The target is the response regulatory domain-containing protein from Hyphomicrobiales, and the sequence shown may cover just one domain of it.

Target sequence: MAGANGKILIVEDDALIAMLLEDMLSELSYEVAGVAAGLEEALTLADSVVFDAAILDVSLAGRSSLPVAKLLDEKGKPYIFATGYGSLPDGMEESGKHVLGKPYQLHELETALAGLRINS

The binder is a 65-residue minibinder, which starts as: MTRLEHYRDRFEEFERLLRDFLREYPDPGRIRSPAIRREYEIIIAAFQFFARMIRETEREIAAAQ

The site on the target combines helical residues L16, I17, M19, L20, D23, M24, E27 and L106 with loop residues G84, Y85, K102, P103 and Q105. All structures and rankings here come from computational prediction, with nothing measured in an experiment. Each candidate is made from the best design so far, called the parent, and compared with it.

Candidate 1 is R38L+I42D, both in the binder's second helix. The starting design has no reliable placement on the target, so neither old residue has contacts to describe. The candidate ranks worse and is dropped. Its own placement is just as uncertain, leaving no structural explanation.

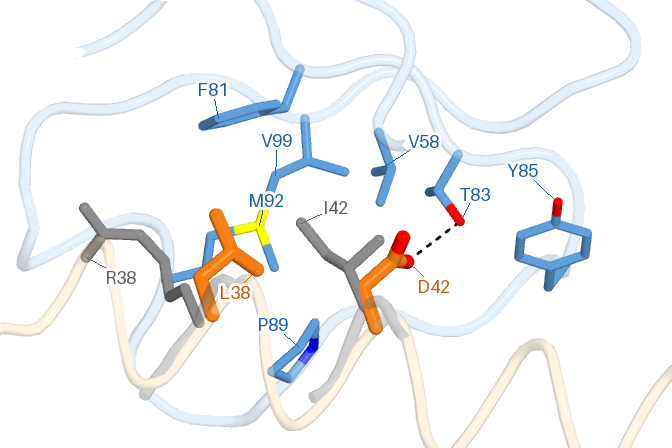
R38L+I42D near target V58, F81, T83 and Y85, with the old binder overlaid on the new pose, old side chains in gray, new ones in orange and target residues in blue. In every panel, a dashed line is a polar contact in that particular model; the discussion ignores those that don't recur across predictions.

Candidate 2, R10Q+F14D, edits two residues of the first helix, again with no known contacts. It scores below the parent. The binder still has no dependable pose, so contacts cannot say why.

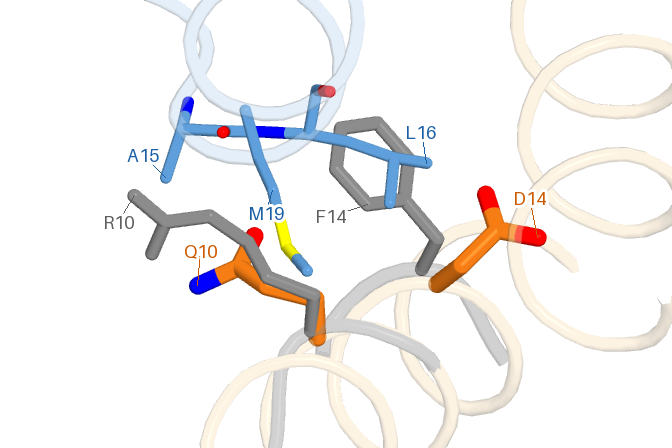
R10Q+F14D near target A15, L16 and M19, with the old binder overlaid on the new pose.

Candidate 3 makes R38L alone, replacing an arginine with no assignable partner. It ranks far better and becomes the parent. The binder now takes a defined position, with its L38 against target K102. Leucine can lie along the hydrocarbon part of a lysine, whereas arginine would bring two positive charges together, which may explain the gain. It also suggests that I42D is the liability in candidate 1.

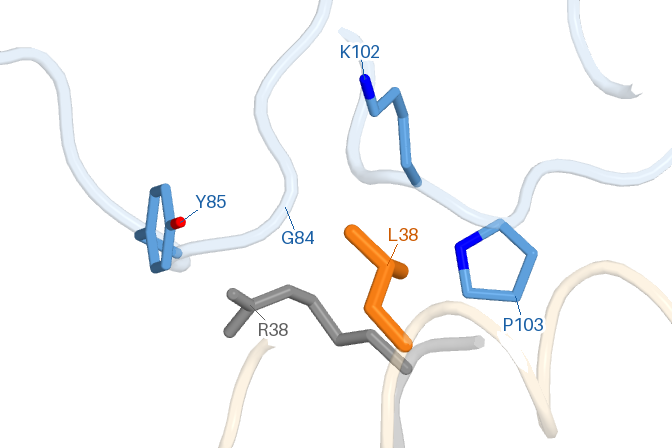
R38L with target G84, Y85, K102 and P103.

Candidate 4, I42G, removes a second-helix side chain that rests on target I17. It ranks far lower, and the binder can no longer be placed reliably. Glycine offers nothing to cover target I17 and tends to loosen a helix, and either effect could contribute.

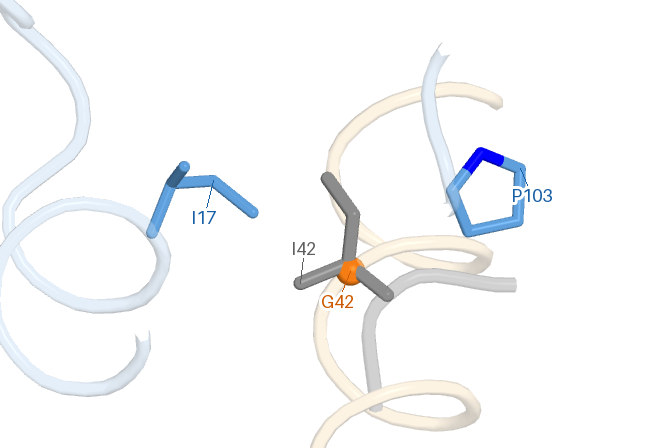
I42G with target I17 and P103.

Candidate 5 is R10V. In the parent, this first-helix arginine lies against target M19 and forms a salt bridge with target D23. The candidate scores far below the parent and has no settled pose. Valine is short and uncharged, so the loss of both reach and charge pairing is the likely cause.

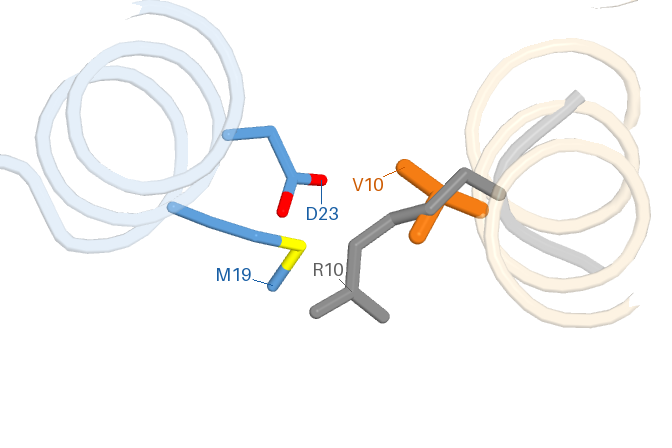
R10V overlaid on the parent's pose, with target M19 and D23.

Candidate 6, E41D, shortens a second-helix acid that touches target P103. It ranks better, and the edit is carried forward. Binder D41 keeps that contact while also touching and hydrogen bonding to target Y85, and binder L38 now meets the same tyrosine. The shorter side chain may let this stretch of helix fit the target's loops more closely.

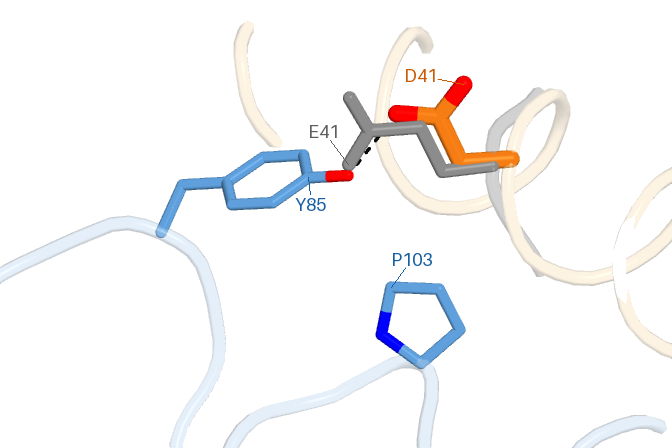
E41D with target Y85 and P103.

Candidate 7, R37A, trims a second-helix arginine that leans on target Y85. It ranks about level with the parent and is not kept. Binder A37 only grazes the tyrosine, and binder E39 comes near the like charge of target D14. The arginine's contact appears to contribute little.

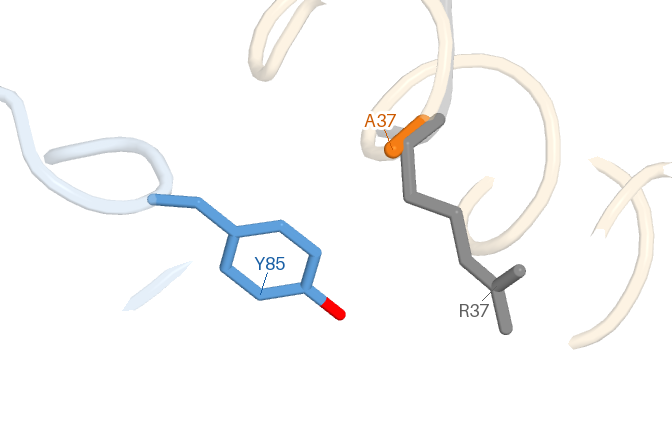
R37A with target Y85.

Candidate 8 is A46V+F49K, further along the second helix. Binder A46 sits on target L20, while binder F49 spans target L20, D23, M24, E27 and L106. The pair ranks far worse, leaving no trustworthy pose. Lysine probably suits this largely nonpolar patch less well than an aromatic ring, and valine may crowd target L20, but the two effects cannot be separated.

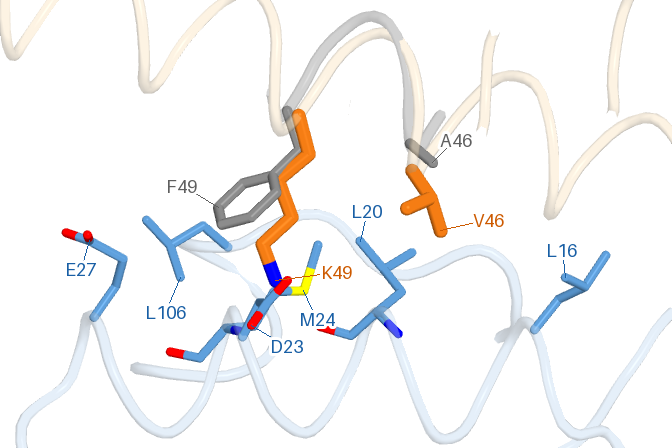
A46V+F49K overlaid on the parent's pose, with target L16, L20, D23, M24, E27 and L106.

Candidate 9, L17Y+A46E, edits both helices. Binder L17 contacts target L16, and binder A46 contacts target L20. This candidate scores far below the parent, and its placement is unresolved. A charge pressed against leucine could be costly, as could the bulk of tyrosine, though neither edit is tested alone.

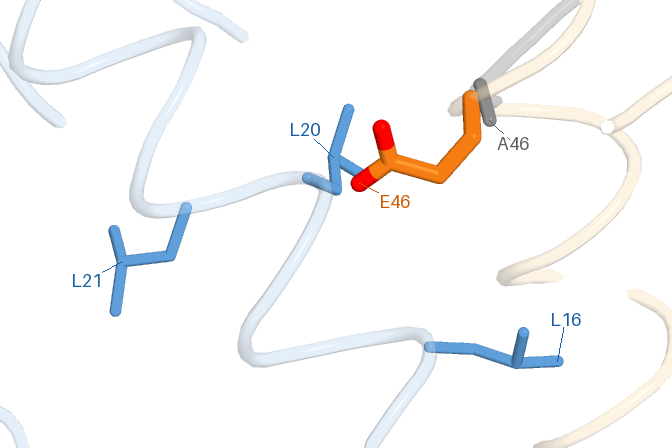
A46E overlaid on the parent's pose, with target L16, L20 and L21.

Candidate 10, I42E, puts an acid where the binder's isoleucine meets target I17. It ranks far lower than the parent. No reliable pose remains, plausibly because this parent depends on nonpolar contact at that spot.

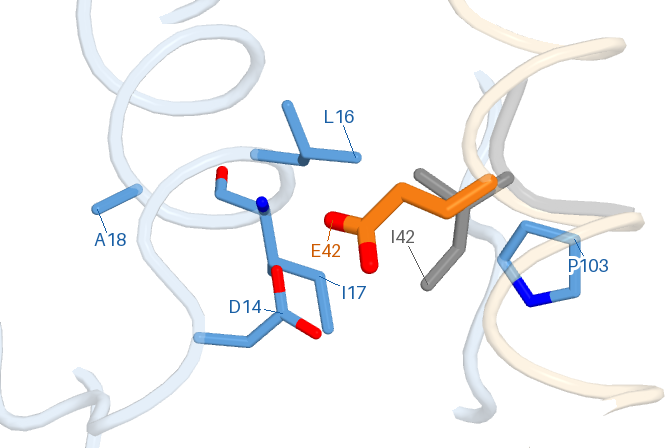
I42E overlaid on the parent's pose, with target D14, L16, I17, A18 and P103.

Candidate 11, I42V, takes one carbon from the same isoleucine on target I17. The ranking is essentially unchanged, and the parent stays. Binder V42 still reaches target I17, so a smaller branched, nonpolar side chain seems sufficient.

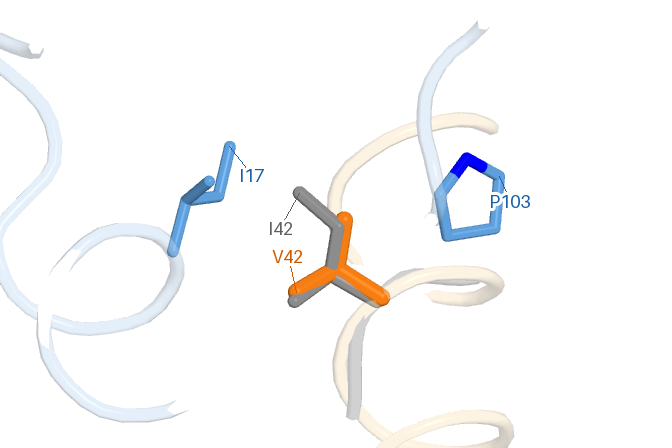
I42V with target I17 and P103.

Candidate 12 is E13I+F50Y. Binder E13, in the first helix, touches target M19, and binder F50, in the second, lies on target L20 and D23. The candidate scores above the parent and replaces it. Binder Y50 keeps both ring contacts and adds a hydrogen bond to target D23, while binder I13 only brushes target L16 and M19. The new hydrogen bond is a plausible source of the gain, but the result belongs to the pair.

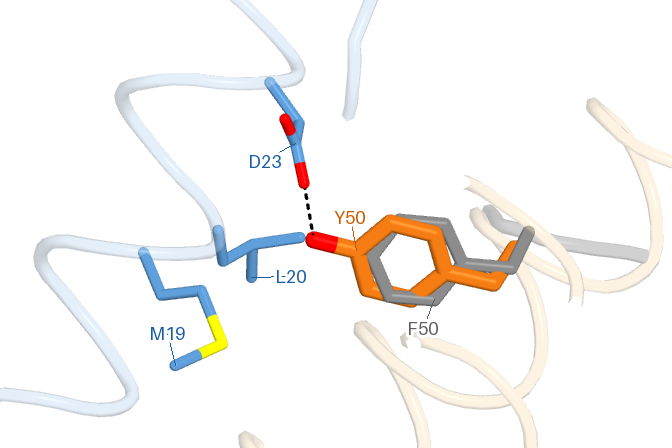
F50Y with target M19, L20 and D23.

Candidate 13, D41E, restores glutamate where the binder's aspartate hydrogen bonds to target Y85 and touches target P103. It ranks about the same, so the parent keeps D41. Binder E41 holds the proline contact but lacks the hydrogen bond. That bond therefore seems dispensable in this parent, despite the gain in candidate 6.

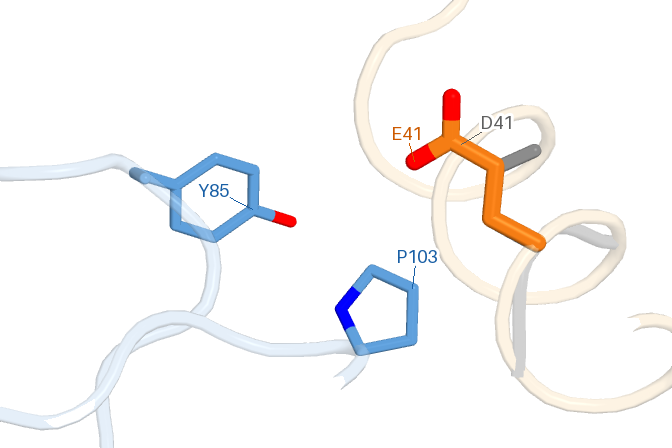
D41E with target Y85 and P103.

Candidate 14 is L17A+I42E. Binder L17 rests on target L16, and binder I42 on target I17. The pair ranks higher, and both edits are carried forward. Binder E42 stays against target I17 and forms a salt bridge with target K102. Binder A17 makes only slight contact with target L16, and binder I13 settles onto target M19. Glutamate can offer its carbon chain to one neighbor and its charge to another, yet I42E alone ranks far lower in candidate 10. The smaller residue at binder position 17, the intervening E13I+F50Y, or both may allow a fit that accommodates it.

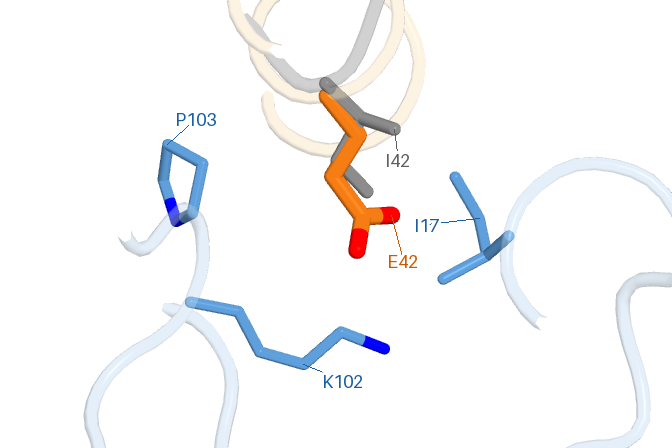
I42E with target I17, K102 and P103.

Candidate 15, Y50R, replaces the tyrosine that lies on target L20 and D23 and hydrogen bonds to the latter. It ranks far worse. Binder R50 still touches target L20, forms a salt bridge with target D23 and hydrogen bonds to the backbone of target M19. Elsewhere, binder Y7 meets target D23, binder R10 pairs with target E22 and binder L38 reaches target G84, while binder R37 leaves target Y85. These contacts do not explain the drop, though a flexible, charged chain may be a poor substitute for a rigid ring here.

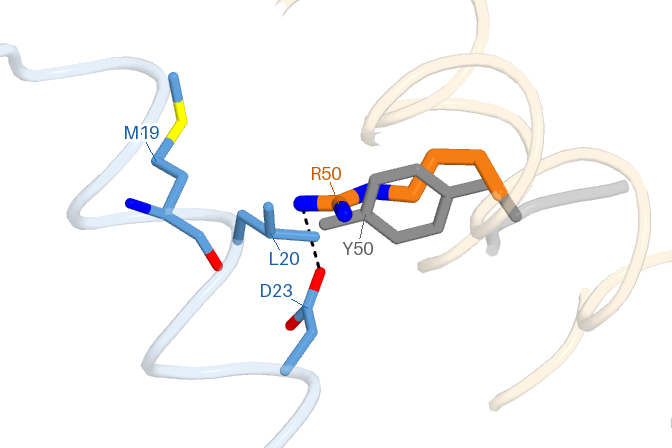
Y50R with target M19, L20 and D23.

Candidate 16 is L38S+Y50R. Binder L38 lies against target Y85 and K102, and binder Y50 against target L20 and D23. It scores far below the parent, with no well-defined pose. Serine probably gives up nonpolar contact with the loops, but Y50R is already very costly alone, so the share due to L38S is unknown.

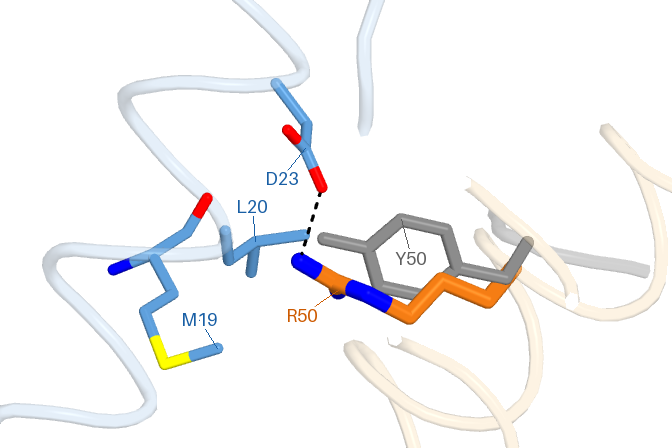
The Y50R edit of L38S+Y50R, with target M19, L20 and D23.

The best design overall is candidate 14, which carries E13I+L17A+R38L+E41D+I42E+F50Y. It ranks far better than the start, and its interface is predicted with confidence.

Final sequence: MTRLEHYRDRFEIFERALRDFLREYPDPGRIRSPAIRLEYDEIIAAFQFYARMIRETEREIAAAQ

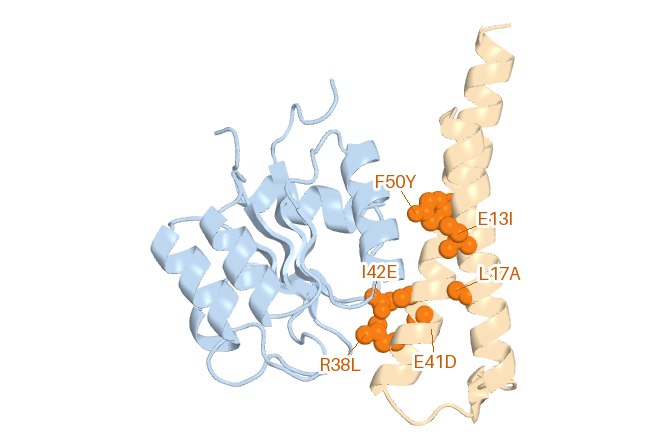
The whole final complex, with the target in pale blue, the binder in pale orange and side chains that differ from the start as orange spheres.

Against the target's helical surface, the predictions favor a nonpolar center on the binder's second helix. Binder F49 covers the patch around target L20, M24 and L106, with a small A46 beside it, although these two are only edited in combinations. Binder position 50 favors an aromatic ring, and tyrosine can also hydrogen bond to target D23. Polar partners surround this center, notably binder R10, whose long, positive side chain pairs with target D23. In the final model, binder H6 also bonds to target D23 and binder R3 and Y7 to target E27, but no edit tests them.

At the target's loops, the predictions favor leucine at binder position 38, against target Y85 and K102. Binder position 42 needs a side chain that covers target I17: isoleucine or valine serves, while glutamate, which also pairs with target K102, is favored only in the design that has L17A and E13I+F50Y. Binder position 37 tolerates alanine, and at position 41 aspartate matches or outranks glutamate, depending on the parent. For higher predicted affinity, the binder should avoid arginine at 38 or 50, glycine at 42, valine at 10, and the pairs A46V+F49K and L17Y+A46E, both of which put a charge where the parent meets target L20.